Side-chain changes in a minibinder against a HEPN domain-containing protein

The binder covered a mostly helical surface of a HEPN domain-containing protein, where charged side chains surrounded a hydrophobic strip that ran toward a loop carrying acidic residues and a methionine. The structures and the direction of every change in binding were computed, and none was checked by experiment.

Target sequence: MASQRTCDAVIIAGRMSKANEFFDAAGHLGDEMPNAAGDLYVDAGVAASDVICCLRLGVHSNTGNHAEAAALLKRADSGSERHLNTLLNLKNKAAYTHQHLTSAELKRMTRAAQHLVEAARLALASRG

Starting design, a helical minibinder of 63 residues: MTIREGFQELKRLARPLLREIREVRAAMKAGDASDETRERLRRAQEEANAILADYLARFRPDN

Structure prediction before any mutation:
Amino acid sequence: MASQRTCDAVIIAGRMSKANEFFDAAGHLGDEMPNAAGDLYVDAGVAASDVICCLRLGVHSNTGNHAEAAALLKRADSGSERHLNTLLNLKNKAAYTHQHLTSAELKRMTRAAQHLVEAARLALASRG
Amino acid sequence: MTIREGFQELKRLARPLLREIREVRAAMKAGDASDETRERLRRAQEEANAILADYLARFRPDN
């Protein structure tokens, strides 16, 4: 099977809902559970990226491979790709170093995820 | 259960645990290095992580 998957309205709605709810959950956990919040910001950003890719390209990444997801997002909306990379790089750094995300790092993740979720919402609303 | 209802449940269950984590960290910052205070933090974090894990098991899988 290809590294990409075709989209339908159910997939798009589900990914948009996941993006919104995981973003909110991450914000709720933030200061008390920073690595968990960061993981949820990545999940929210990936789901938002799927929405953008579905709406602009008709496909989204089919793998759990985040590098493939970022490359696809670059094709769909090059202005959004850097925000997904911010999320993925900070998650990878925290996992690699076995360190808690700092407050500043988590704030960067919040901003990047917020951008992606808002971009996905806007794209979905403009298609309606 | 919808993902929105799941988030509302996560908030409800996690709220007292997040409050406990905040209180314990404040006590530690104020100089409380006791084993009891460290255990309070570990226990609250463990329980909050379990609640989060249940939420994610339900809502993270992709269709």
């Amino acid at each position: 099977m290809a590294s990409q998957r075709t989209c339908d309205a159910v997939i798009i709605a589900g990914r948009m809902s996941k993006a919104n709810e995981f973003f909110d959950a991450a914000g709720h956990l933030g200061d008390e559970m920073p690595n968990a919040a960061g993981d949820l910001y990545v999940d929210a950003g990936v789901a938002a990226s799927d929405v953008i890719c579905c709406l602009r390209l008709g496909v989204h990444s089919n793998t759990g491979n985040h590098a493939e997801a970022a490359a696809l997002l670059k094709r769909a909306d090059s202005g959004s790709e850097r925000h997904l990379n911010t999320l993925l790089n900070l998650k990878n750094k925290a996992a690699y170093t076995h360190q808690h995300l700092t407050s500043a790092e988590l704030k960067r993740m919040t901003r990047a995820a917020q951008h992606l979720v808002e971009a996905a919402r806007l794209a979905l609303a403009s298609r309606g | 259960m919808t993902i929105r209802e799941g988030f509302q449940e996560l908030k409800r269950l996690a709220r007292p645990l997040l409050r406990e984590i905040r209180e314990v960290r404040a006590a530690m910052k104020a100089g409380d290095a006791s084993d009891e205070t460290r255990e309070r933090l570990r226990r609250a974090q463990e329980e909050a992580n379990a609640i989060l894990a249940d939420y994610l098991a339900r809502f993270r899988p992709d269709n």

In trial 1, the L10A variant, set against the starting design, was predicted to be a far weaker binder. Leu10, in the binder's first helix, only grazed target Ala25, yet the alanine variant could not be placed reliably on the target. So slight a contact hardly explained the loss, and the leucine may also have supported the binder's own fold.

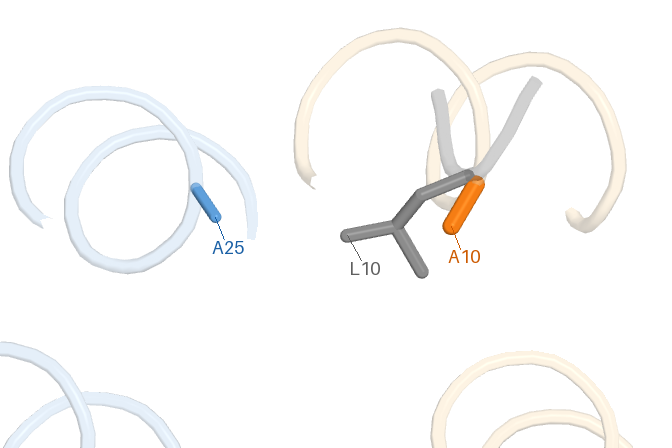
L10A beside target Ala25, laid onto the earlier pose, with the old side chain gray, the new one orange and the target residue blue. Dashes in these pictures mark polar contacts in a single prediction; the description keeps to bonds found in a majority of the models.

In trial 2, the predicted outcome of N63W was a large loss of binding. Asn63, at the end of the binder's tail, had made a backbone hydrogen bond to target Arg5, and no dependable binding mode remained. Tryptophan offers the same backbone groups, so its bulk may have displaced the tail.

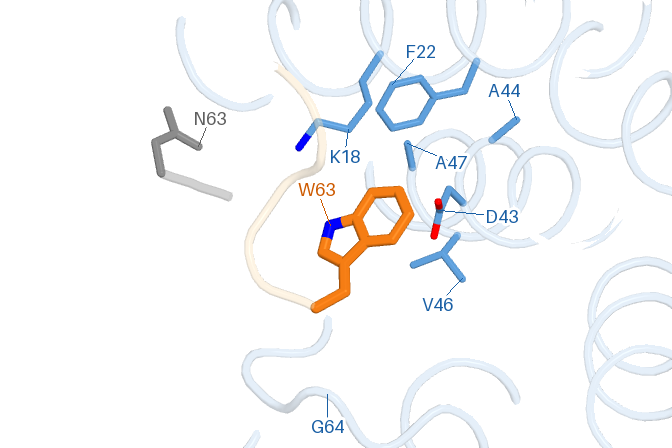
N63W laid onto the earlier pose, with target residues including Lys18, Phe22 and Asp43.

Introduced in trial 3, F7D+A48L produced a large loss in computed binding and left the pose uncertain. The binder's Phe7 had rested on target Asp24 and Ala25, and its Ala48, in the second helix, on target Met33. Aspartate may have been repelled by the acidic surface, or leucine may have been too big, but the pair could not separate these effects.

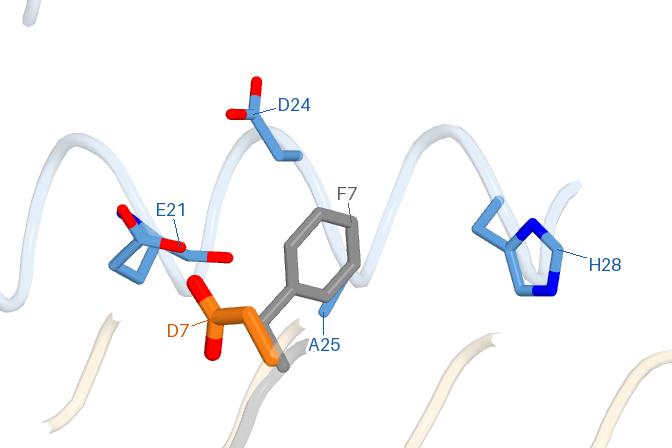
F7D laid onto the earlier pose, with target Glu21, Asp24, Ala25 and His28.

The N49I variant of trial 4 was modelled as a far weaker binder than the start. Asn49, in the binder's second helix, had only brushed target Met33. Isoleucine might seem a good partner for methionine, but no convincing complex emerged, and the contacts did not explain why.

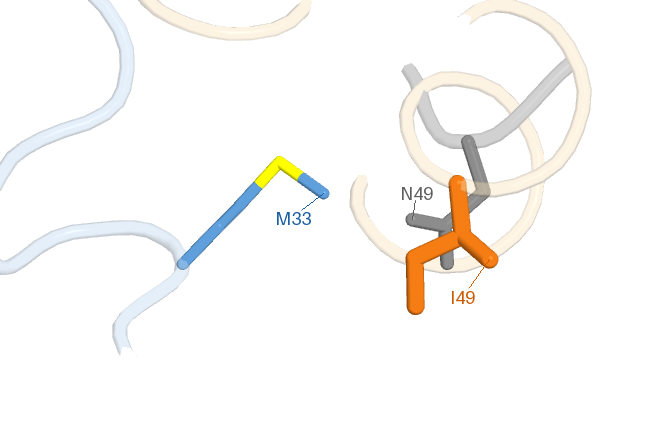
N49I beside target Met33.

For F59E, in trial 5, the computed outcome was a loss of binding. Phe59, late in the binder's second helix, had lain against target Phe22, and the glutamate variant had no well-defined placement. A carboxylate was probably a poor substitute for a ring on this hydrophobic patch.

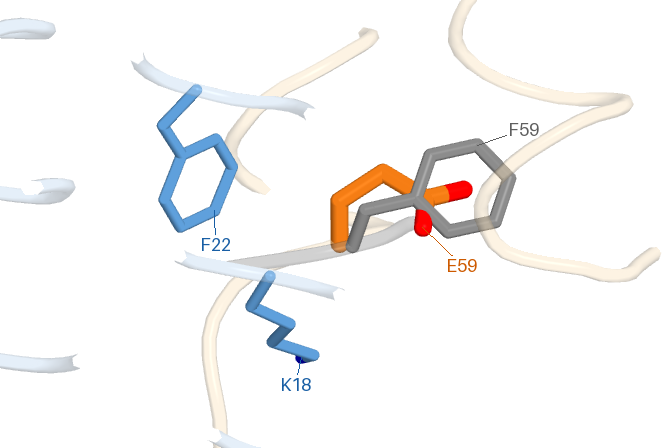
F59E with target Lys18 and Phe22.

Made in trial 6, still on the starting design, I3P+D62E produced a large predicted loss, with no trustworthy pose. The binder's Ile3 had packed against target Lys18 and Glu21, while its Asp62 touched target Arg15 and formed a salt bridge with Lys18. Proline could have distorted the start of the first helix, or the longer acid could have misaligned the tail.

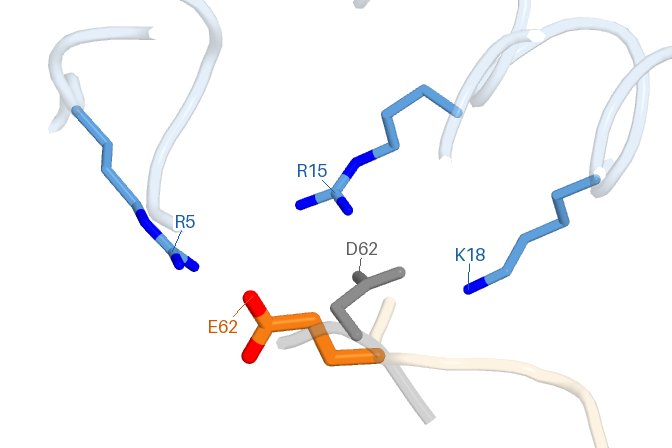
D62E laid onto the earlier pose, with target Arg5, Arg15 and Lys18.

In trial 7, the D62N variant was predicted to be a stronger binder than the start. The binder's Asn62 gave up the salt bridge but hydrogen-bonded to both target Arg15 and Lys18, still resting on Arg15. Binder Arg4 also gained a salt bridge to target Asp24, and binder Phe59 a backbone hydrogen bond to target Lys18. Hydrogen-bond geometry apparently mattered more than charge here, and D62N was carried forward.

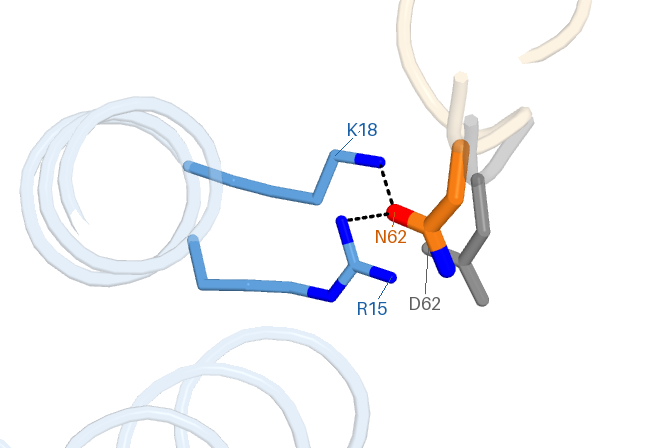
D62N with target Arg15 and Lys18.

The modelled outcome of I3Y, in trial 8, was a large loss relative to the D62N design. Binder Ile3 had nestled among target Lys18, Glu21 and Phe22, and with tyrosine the binder found no reliable position. The rigid ring may not have fitted there, and isoleucine stayed.

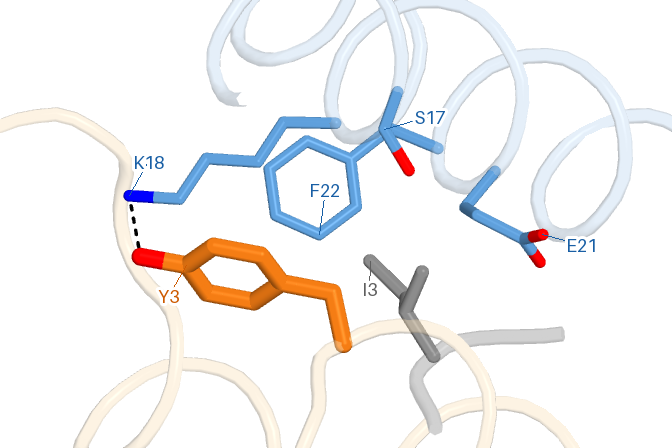
I3Y with target Ser17, Lys18, Glu21 and Phe22.

Introduced into the best design so far in trial 9, L52V produced a gain in predicted binding. Leu52, in the binder's second helix, had contacted target Leu29, whereas valine reached both Leu29 and Met33. Binder Leu56 also picked up target Leu40. The shorter side chain perhaps let the helix settle closer to the hydrophobic strip, and the change was kept.

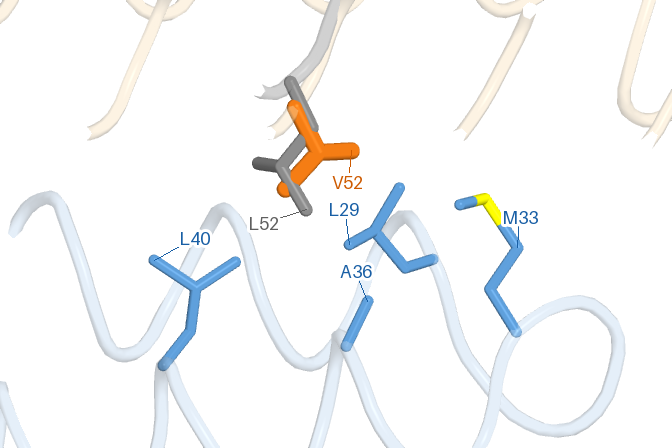
L52V with target Leu29, Met33, Ala36 and Leu40.

The F7T variant of trial 10, set against the best design so far, was computed to be a far stronger binder. The binder's Phe7 had covered target Asp24, Ala25 and His28, while threonine kept the Ala25 contact and hydrogen-bonded to target Glu21. Binder Leu10 now packed against Ala25 too, and binder Lys11 gained a salt bridge to target Asp24 and a backbone hydrogen bond to target His28. A small hydroxyl side chain probably suited this polar patch and gave its neighbours room to engage. F7T joined the retained changes.

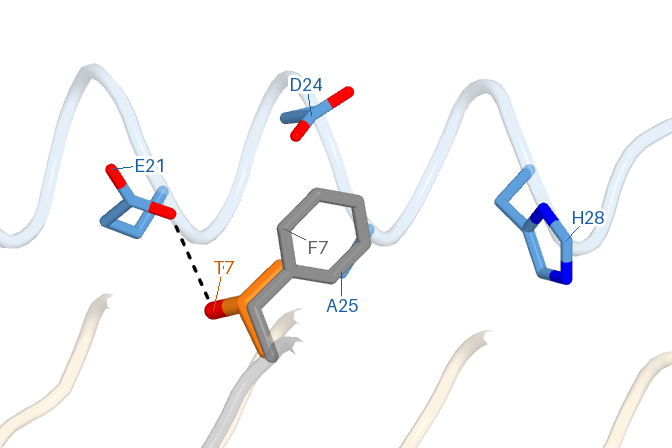
F7T with target Glu21, Asp24, Ala25 and His28.

In trial 11, the predicted outcome of I3R+A14T, both in the first helix, was an improvement. Binder Arg3 kept isoleucine's contacts with target Lys18 and Glu21, left Phe22, and hydrogen-bonded to the backbone of target Gly14. Binder Thr14 hydrogen-bonded to target His28, which alanine had scarcely reached. The binder's Leu56 and Arg60 gained packing against target Phe22, although its Lys11, Pro61 and Asn62 lost hydrogen bonds to target His28, Lys18 and Arg15, respectively. Either new polar contact could have helped, and both changes went forward.

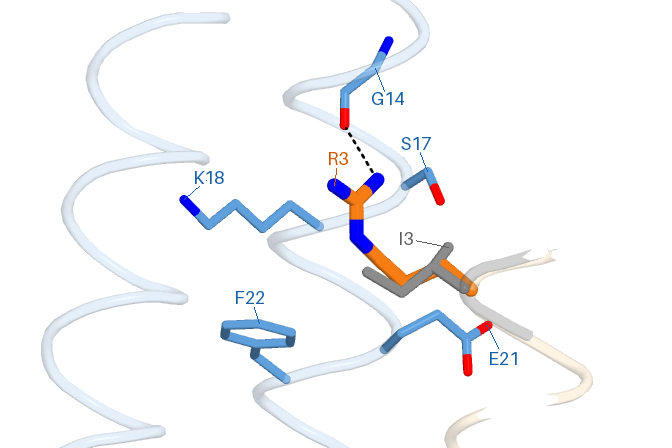
I3R with target Gly14, Ser17, Lys18, Glu21 and Phe22.

Added to that design in trial 12, N49E+V52L produced essentially no net change in modelled binding. Binder Glu49 skimmed target Met33 as asparagine had, and the restored Leu52 kept target Leu29 but lost Met33. Binder Thr7 gained packing against target Glu21, while binder Leu10 lost its packing against target Ala25. Given trial 9, glutamate may have offset a cost of leucine, or valine may have mattered less by then. Neither change was kept.

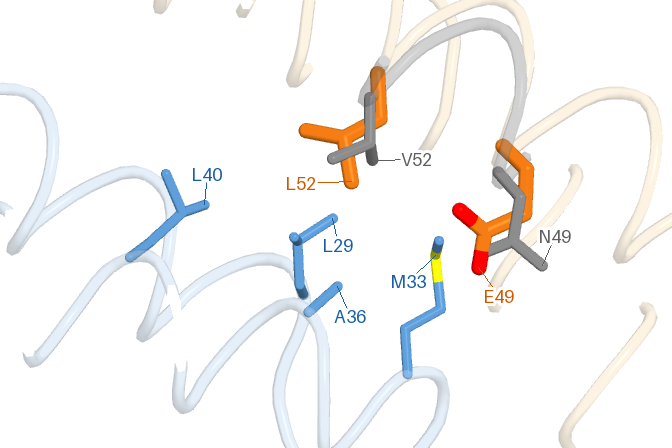
N49E+V52L with target Leu29, Met33, Ala36 and Leu40.

The R15Y variant of trial 13 was predicted to bind about as well as the best design so far. The binder's own Arg15, in the first helix, had leaned on target His28, which tyrosine only grazed, and binder Arg4 lost a salt bridge to target Glu21. Neither contact seemed decisive, and the arginine remained.

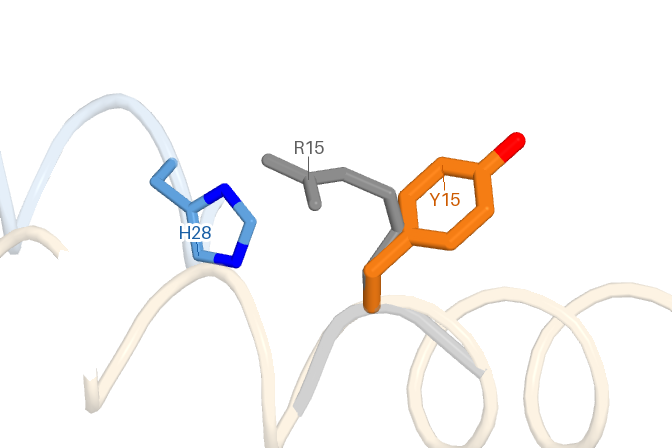
R15Y beside target His28.

For R25K, in trial 14, the computed outcome was no appreciable change in binding. Arg25, late in the binder's first helix, had hydrogen-bonded to the backbone of target Glu32, whereas lysine lightly touched target Asp31 and Glu32. A positive charge near this acidic loop may have been enough, or the position contributed little. The change was not adopted.

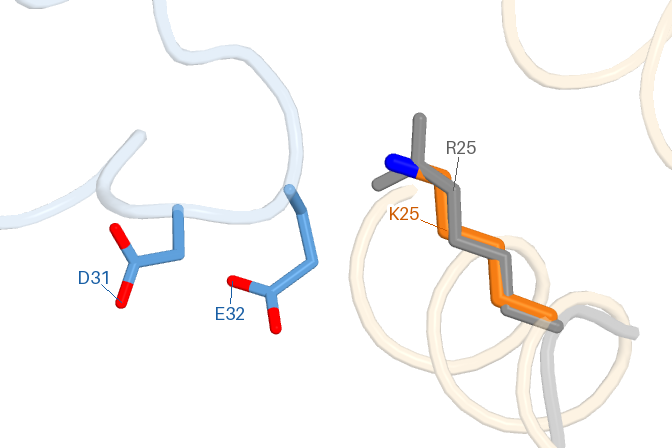
R25K with target Asp31 and Glu32.

Introduced in trial 15, T7Y+A48V produced a loss in predicted binding against the best design so far. Binder Tyr7 lay on target Asp24 and Ala25 without threonine's hydrogen bond to Glu21, while binder Val48 still met target Met33. Binder Arg3 traded its bond to target Gly14 for contact with Ser17, and binder Arg4 lost its hold on target Glu21. New contacts from binder Gln45 to target Glu32 and Met33 apparently did not compensate. A penalty for a ring at position 7 would agree with trial 10, but valine may have contributed, and both were dropped.

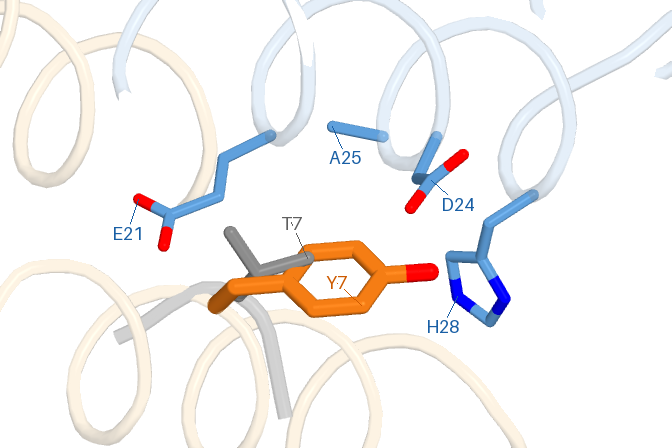
T7Y with target Glu21, Asp24, Ala25 and His28.

In trial 16, the A48Y variant was modelled as a far weaker binder than the best design so far. Tyrosine added target Glu32 to alanine's contact with Met33, and binder Arg25 gained a salt bridge to Glu32. At the other end, binder Arg3 picked up target Phe22, but the binder's Arg3 and Thr7 lost their hydrogen bonds and its Leu10 no longer packed against target Ala25. The large ring probably acted as a wedge, shifting the first helix.

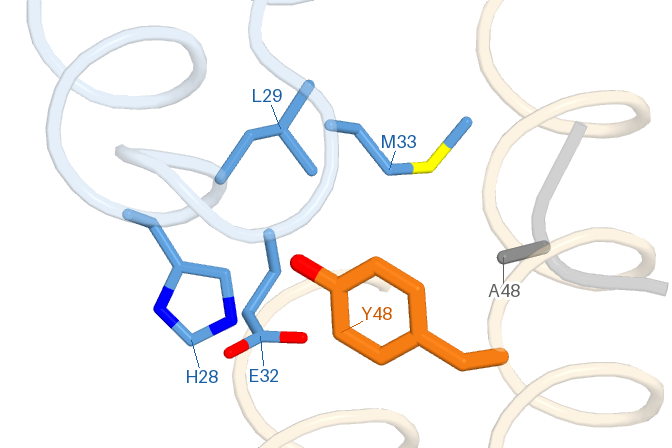
A48Y with target His28, Leu29, Glu32 and Met33.

The best design overall came from trial 11. It carried I3R+F7T+A14T+L52V+D62N and was predicted to bind far better than the start, with a confidently modelled interface.

Final sequence: MTRREGTQELKRLTRPLLREIREVRAAMKAGDASDETRERLRRAQEEANAIVADYLARFRPNN

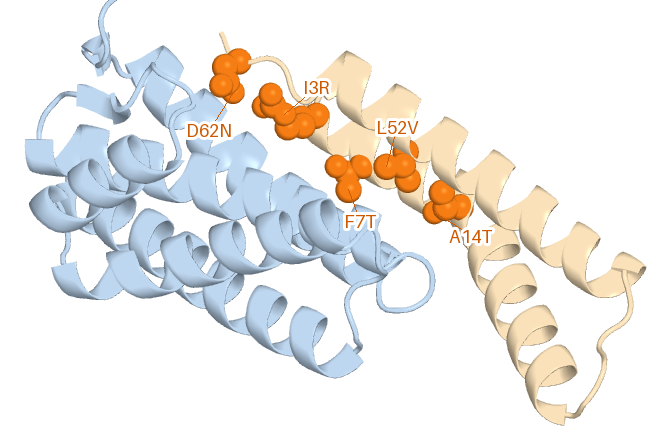
The whole final complex, with the target pale blue, the binder pale orange and the side chains that differ from the start as orange spheres.

The predictions favored a first helix that met the target's polar residues with polar partners, most clearly a small threonine at position 7 for target Glu21. Binder Arg3 and Thr14, favored as a pair, reached the target's Gly14 backbone and His28, while binder Arg4, Lys11 and Arg22 paired with target Glu21, Asp24 and Glu32. On the second helix they favored compact hydrophobic residues, Ala48 against target Met33 and Val52 against target Leu29 and Met33, with binder Tyr55, Leu56 and Phe59 around target Phe22. In the tail, neutral Asn62 was preferred to aspartate beside target Arg15 and Lys18, and binder Arg60 bridged to target Asp43.

Binder positions 15 and 25 each tolerated the one substitution tried, whereas Leu10 was worth keeping despite its modest contact. The predictions argued against aromatic bulk at binder positions 3, 7, 48 and 63, isoleucine at 49 and an acid at 59.